# Mutations in a helical minibinder against a DUF2384 domain-containing protein

The site on this DUF2384 domain-containing protein from Ferrimonas sediminicola poses a mixed chemical problem. Its helices expose aliphatic and aromatic side chains, while the adjoining loops present charges of both signs and backbone polar groups. A binder has to cover the nonpolar surface without stranding the polar groups around it.

Target sequence: MLMDNNNYFYKALGLETGGHGVLTFDHIDKLIKITGLPREQAHSALAVSPWHGAEKLLTDEQRALLERFIQAYAATLVLHEGDYDGASHWFTSPVRGLGYNCPIDLLTSDESTQRIITVIRRIEHGVYQ

Starting sequence of the 63-residue binder: NLTEEEKKERRKRRLERFLRRLEERYRKVMEAIAEGATEELLEEAEDLEDLMYDVRKIIAHMQ

Co-folded model of the target and the binder:
């Protein structure tokens, strides 16, 4: 039986595990509500201006940022076993293994996002050995 | 089925056990460095320092 903490997170965003749809500003709003992350910080990480319409389409840059955000946050949530408070605190706190960067600030490329996931995997591997 | 509090406490104990293993490995690496440092040992020490710090912060937030 698979551990499916990611399934609950994706479902709460209106996405199926492995399912897709056009990502929109509505998904950003859901992400913020579910995670409890500070809106201004999440908007900054997603290149969202304060004047956007809630249902306007995302730019290609915003879509890529949102995909990486969801991927990294989902991994963080798995590490925290579904504890959104712990996950969101970690996601917004300096991580020494990431050069004291906050994970929320490292979503600008696939490479920097993968660094986040690697740190998470190292901790998970040690916890469940 | 465990409650959310019981799940959190079990996770905290697993993290604490991991931290103790990192600390033990760190002592061994530092002893080896004292006998003859290598680039590999120095890299491992830094990796262990990063992990210990980051795991400690996760545990501290669970207080």
């Amino acid at each position: 039986m698979l551990m499916d903490n990611n399934n609950y997170f994706y479902k709460a965003l209106g996405l199926e595990t492995g399912g897709h749809g056009v990502l929109t500003f509505d998904h950003i709003d859901k992400l913020i509500k579910i995670t409890g992350l500070p809106r201004e910080q999440a908007h900054s990480a997603l290149a969202v201006s304060p004047w956007h319409g809630a249902e306007k389409l995302l730019t290609d840059e915003q879509r890529a940022l949102l995909e990486r955000f969801i991927q990294a946050y989902a991994a963080t949530l798995v590490l925290h076993e579904g504890d959104y408070d712990g996950a969101s605190h970690w996601f917004t706190s300096p991580v020494r293994g990431l050069g004291y960067n906050c994970p929320i600030d490292l979503l600008t490329s696939d490479e920097s996002t993968q660094r986040i996931i690697t740190v998470i995997r190292r901790i998970e591997h040690g916890v469940y050995q | 089925n465990l409650t959310e509090e019981e799940k959190k406490e079990r996770r905290k104990r697993r993290l604490e056990r991991f931290l103790r293993r990192l600390e033990e490995r760190y002592r061994k690496v530092m002893e080896a460095i004292a006998e003859g440092a290598t680039e590999e040992l120095l890299e491992e020490a830094e990796d262990l320092e990063d992990l210990m710090y980051d795991v400690r912060k996760i545990i501290a937030h669970m207080q």

All structures and effects on binding described here are a model's predictions, plausible but unmeasured.

In the starting complex, binder helix 1 runs past target H80, E81 and G126 to Y128. Helix 2 meets target H89, W90 and the loop from P94 to Y100, and both helices reach target I123. Every residue numbered 79 or above belongs to the target. Each candidate is made from and compared with the template, the best design so far.

## I58L

I58L is predicted to stabilize the complex. In helix 2, the isoleucine contacts only target W90, whereas leucine also reaches I123, although binder V55 loses its own contact there. Leucine branches farther from the backbone, which probably helps it span the two nonpolar side chains. This candidate becomes the template.

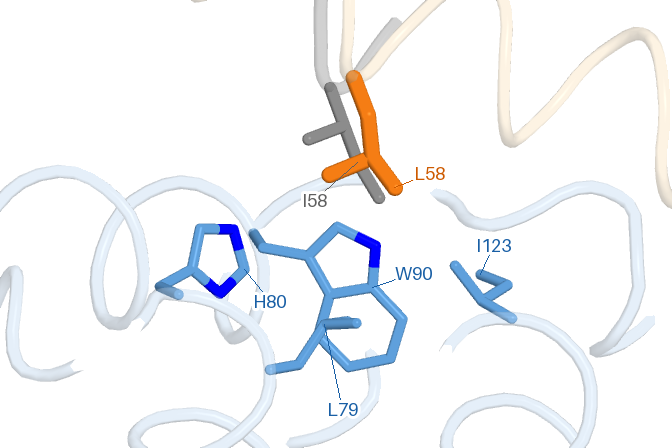
I58L near target L79, H80, W90 and I123, with the old side chain gray, the new one orange and target residues blue. These views use one predicted model apiece and draw its polar contacts as dashes; the discussion ignores those that don't recur across predictions.

## R11N/E49W/D54Y

R11N/E49W/D54Y is predicted to destabilize the complex severely, and no reliable binding arrangement emerges. In the template, binder R11 hydrogen-bonds to the target L79 backbone, E49 forms a salt bridge with R96, and D54 accepts hydrogen bonds from the R96 and G97 backbone. Shortening the arginine and replacing both acids with bulky rings probably disrupts these polar anchors, but their separate contributions are unknown.

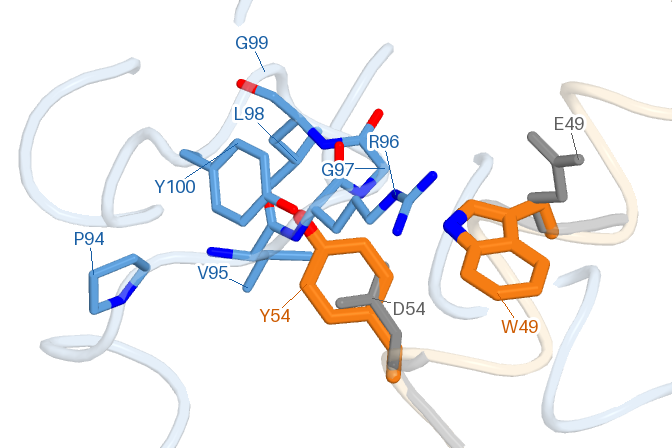
D54Y and E49W, laid onto the template's pose, beside target P94 to Y100.

## Y53F/D54P/L58Q

The model predicts that Y53F/D54P/L58Q destabilizes the complex. The binder docks differently: F53 lacks the tyrosine's contacts with target R96 and Y100, P54 lies against H89, and Q58 leaves W90 and I123 to graze D83, D85 and G86. Proline cannot reproduce the aspartate's hydrogen bonds and may distort helix 2, while glutamine is polar for a nonpolar patch. Either could contribute.

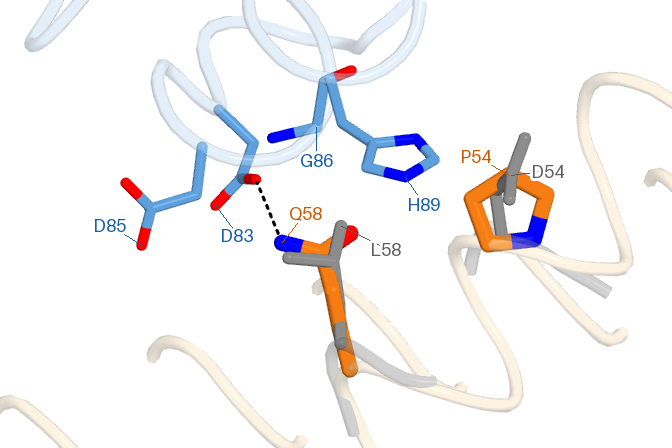
D54P and L58Q near target D83, D85, G86 and H89, with the old binder laid onto the new pose.

## E49A/Y53D

For E49A/Y53D, the prediction is strong destabilization, with no dependable placement of the binder. Alanine removes the salt bridge to target R96, and aspartate removes the ring that lies against R96 and Y100. The new negative charge evidently does not compensate, suggesting that the arginine needs more than a nearby acid.

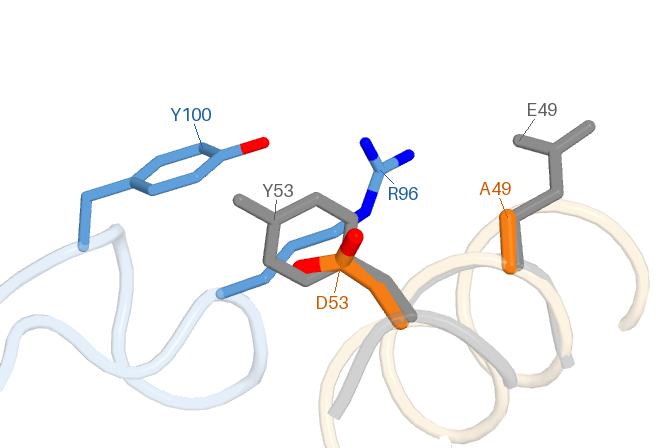
Y53D and E49A beside target R96 and Y100.

## D50A

D50A leaves predicted stability essentially unchanged. Alanine still touches target R96 but gives up the aspartate's salt bridge and its contact with G97. That bridge appears dispensable, perhaps because binder E49 already pairs with the same arginine. The template is retained.

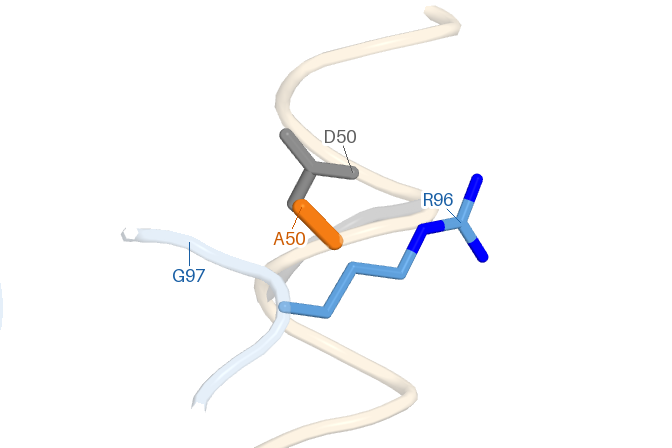
D50A beside target R96 and G97.

## L15F/D50A

L15F/D50A is predicted to stabilize the complex. In helix 1, leucine touches only target V127, while phenylalanine extends to L79 as well, and binder F18 gains contact with V127. A50 again keeps only its nonionic contact with R96. Because D50A alone is neutral, the gain probably comes from the larger ring covering more nonpolar surface. Both mutations enter the template.

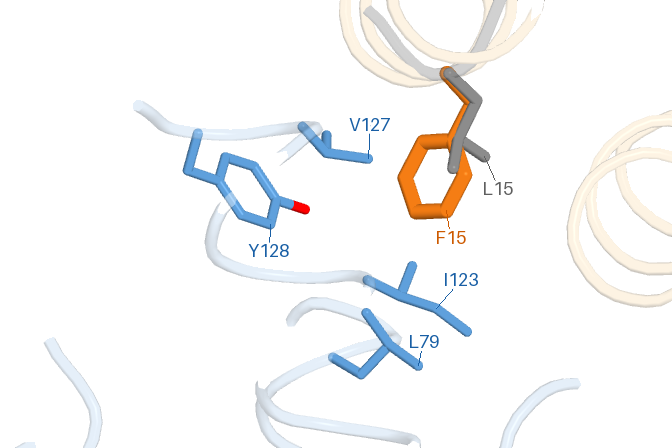
L15F among target L79, I123, V127 and Y128.

## K28E/H61Y

Destabilization of the complex is predicted for K28E/H61Y. Tyrosine, near the end of helix 2, keeps the histidine's contact with target H89 and adds G86, while position 28 makes no persistent target contact with either charge. Elsewhere, binder R11 gains a salt bridge to E81 and F15 trades V127 for I123, while R14 loses Y128 and L51 loses I123. The contacts at the mutated positions do not explain the loss.

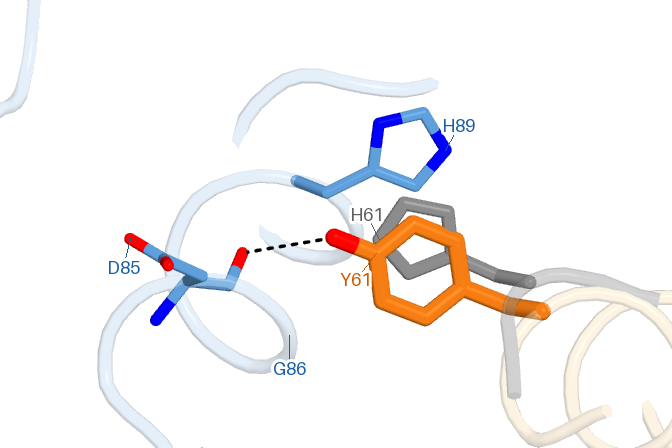
H61Y near target D85, G86 and H89.

## R11H/R14E/L51A

R11H/R14E/L51A is expected to destabilize the complex greatly. H11 stays against target H80 and E81 but lacks the hydrogen bond to the L79 backbone. E14 replaces a salt bridge to E81 with a nearby like charge, and A51 loses the leucine's contacts with R122 and I123. Repulsion and lost packing are both plausible causes.

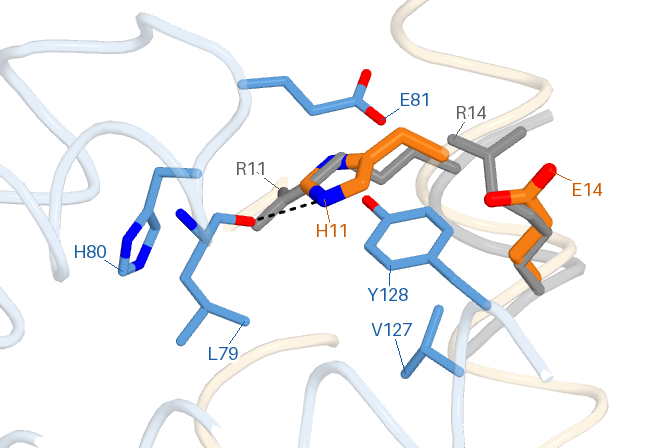
R11H and R14E near target L79, H80, E81, V127 and Y128.

## A50G/Y53H/L58D

With A50G/Y53H/L58D, the complex is predicted to be strongly destabilized, and its geometry becomes uncertain. Aspartate puts a charge where leucine meets target W90 and I123, and histidine offers R96 and Y100 a smaller ring. Glycine removes the methyl group beside R96 and may loosen helix 2. None of these effects is isolated.

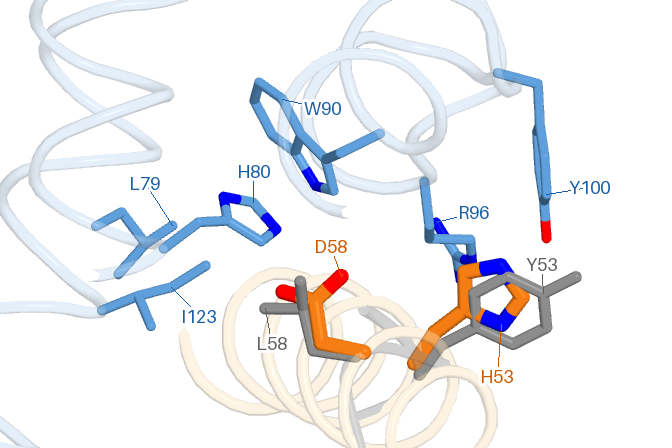
L58D and Y53H, laid onto the template's pose, near target W90, R96, Y100 and I123.

## F18A/A50D/M62P

F18A/A50D/M62P is predicted to destabilize the complex. F18 covers target I123, G126 and V127, whereas alanine only brushes I123. The binder shifts, and its R21 loses a hydrogen bond to the G126 backbone. D50 restores the salt bridge to R96, and position 62 has no lasting target contact before or after. Loss of the ring is a likely cause, though an effect of proline cannot be excluded.

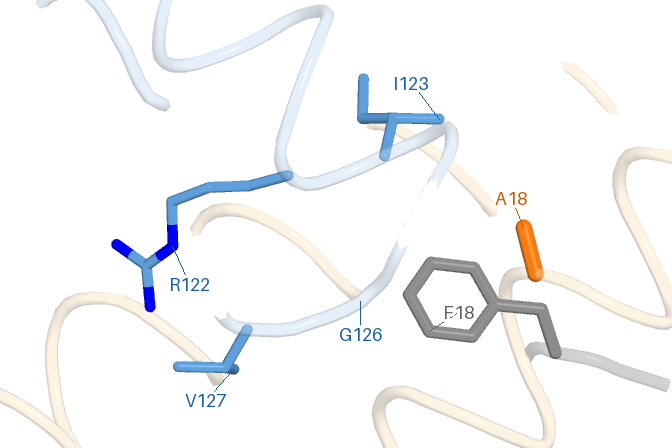
F18A beside target R122, I123, G126 and V127.

## R10Q/E24A

R10Q/E24A has no appreciable effect on predicted stability. Neither helix 1 position engages the target consistently, before or after mutation, which fits the neutral result. The template stands.

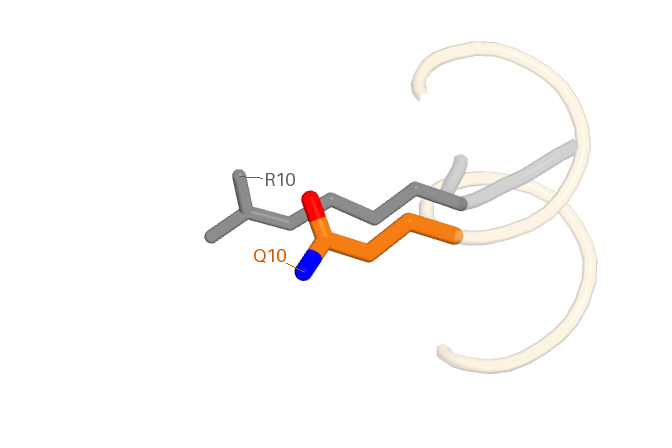
R10Q, with no target residue close enough to be drawn.

## R25Y/H61Y

Predicted stability is about the same with R25Y/H61Y. Position 25 stays off the interface, and Y61 again adds target G86 to the H89 contact. Tyrosine therefore seems tolerated at 61, so the earlier loss may reflect K28E or that particular pairing. Neither mutation is kept here.

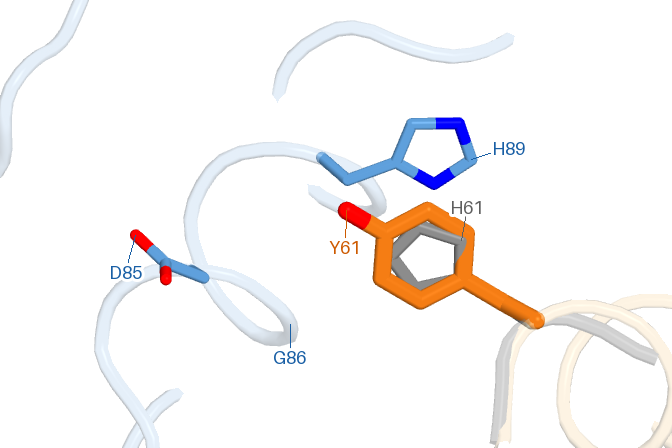
H61Y beside target D85, G86 and H89.

## F18L/L58F/H61F

The model expects F18L/L58F/H61F to destabilize the complex. In a shifted pose, L18 touches target E124 instead of I123, G126 and V127. F58 keeps W90 but exchanges I123 for H80, and F61 adds D85 and G86 to H89. Both 18 and 58 thus leave I123, suggesting that shape matters as well as hydrophobicity.

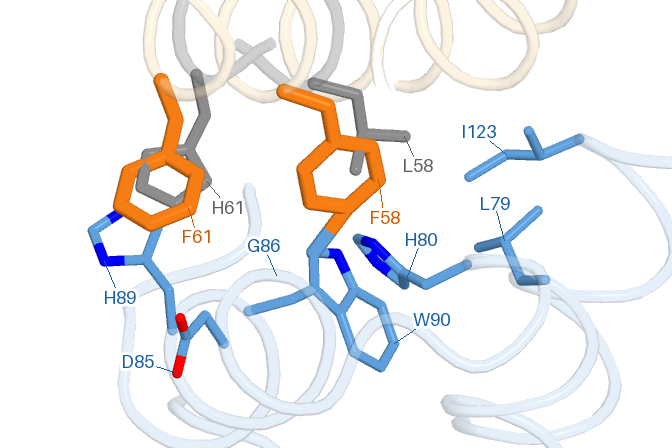
L58F and H61F near target H80, D85, G86, H89, W90 and I123.

## R14K

R14K is predicted to be neutral. Lysine keeps the contact with target Y128 but loses V127 and the salt bridge to E81, and binder R11 loses its hydrogen bond to L79. These interactions appear dispensable here, and the template is unchanged.

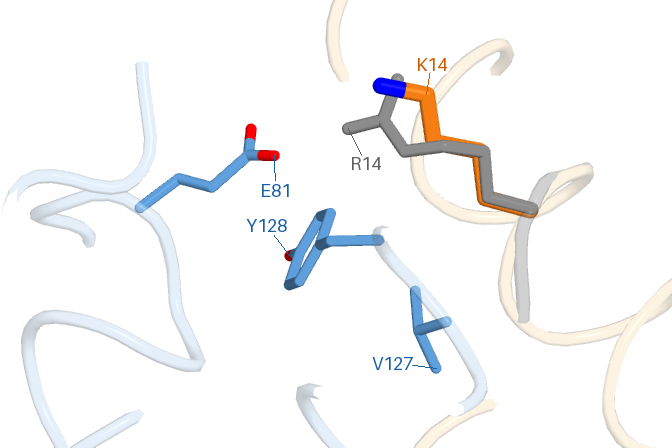
R14K near target E81, V127 and Y128.

## R10Q/R25Y

R10Q/R25Y neither stabilizes nor destabilizes the predicted complex noticeably. Both positions remain without persistent target contacts. Binder R11 gains a salt bridge to target E81, but this brings no evident benefit and the candidate is set aside.

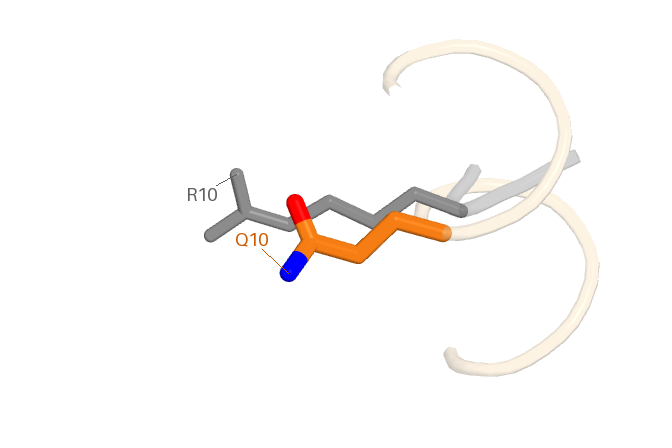
R10Q, which has no target residue near enough to show.

## K8R/R14K/R25Y

K8R/R14K/R25Y is predicted to stabilize the complex. R8 lightly touches target D83, where lysine had no regular contact. K14 again keeps only Y128, and Y25 stays off the interface. Binder R11 now forms salt bridges with both E81 and D83, and its backbone hydrogen-bond partner changes from L79 to H80. Better pairing with this acidic loop may explain the gain. R14K alone and the earlier R25Y pairs are neutral, but K8R is never tested alone, so credit belongs to the combination. All three mutations are kept.

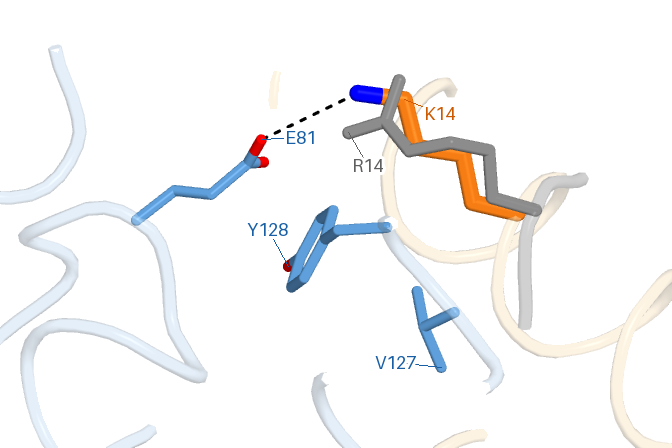
R14K beside target E81, V127 and Y128.

## The final design

The best design overall carries K8R/L15F/R14K/R25Y/D50A/I58L. It is predicted to form a far more stable complex than the starting binder, with a confidently modelled interface.

Final sequence: NLTEEEKRERRKRKFERFLRRLEEYYRKVMEAIAEGATEELLEEAEDLEALMYDVRKLIAHMQ

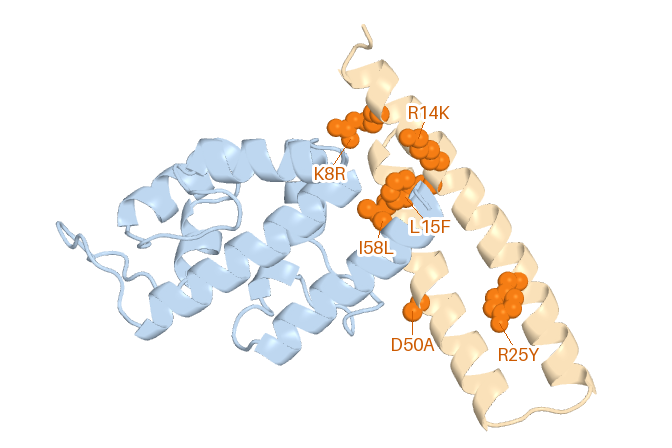
The whole final complex, with the target pale blue, the binder pale orange and side chains that differ from the start as orange spheres.

## What the target wants from a binder

The predictions favor well-fitted nonpolar side chains at the center of the site. Binder F15 covers target L79, I123 and V127, F18 lies over G126 and V127, and L58 spans W90 and I123, supported by L51 and V55. The evidence is clearest for phenylalanine at 15 and leucine at 58.

Around this center, they favor R11 facing target E81 and D83, R21 reaching the G126 backbone, and either arginine or lysine at 14. At the R96 loop, the favored set is E49 for the charge, Y53 against R96 and Y100, and D54 and K57 for backbone hydrogen bonds. Position 50 accepts alanine or aspartate, and 61 appears to accept histidine or tyrosine.

The predictions disfavor candidates with an acid at 14, smaller residues at 11, 18 or 51, polar or aromatic residues at 58, or replacements of E49, Y53 and D54. These warnings all come from combined mutations, so the cost of each alone remains uncertain.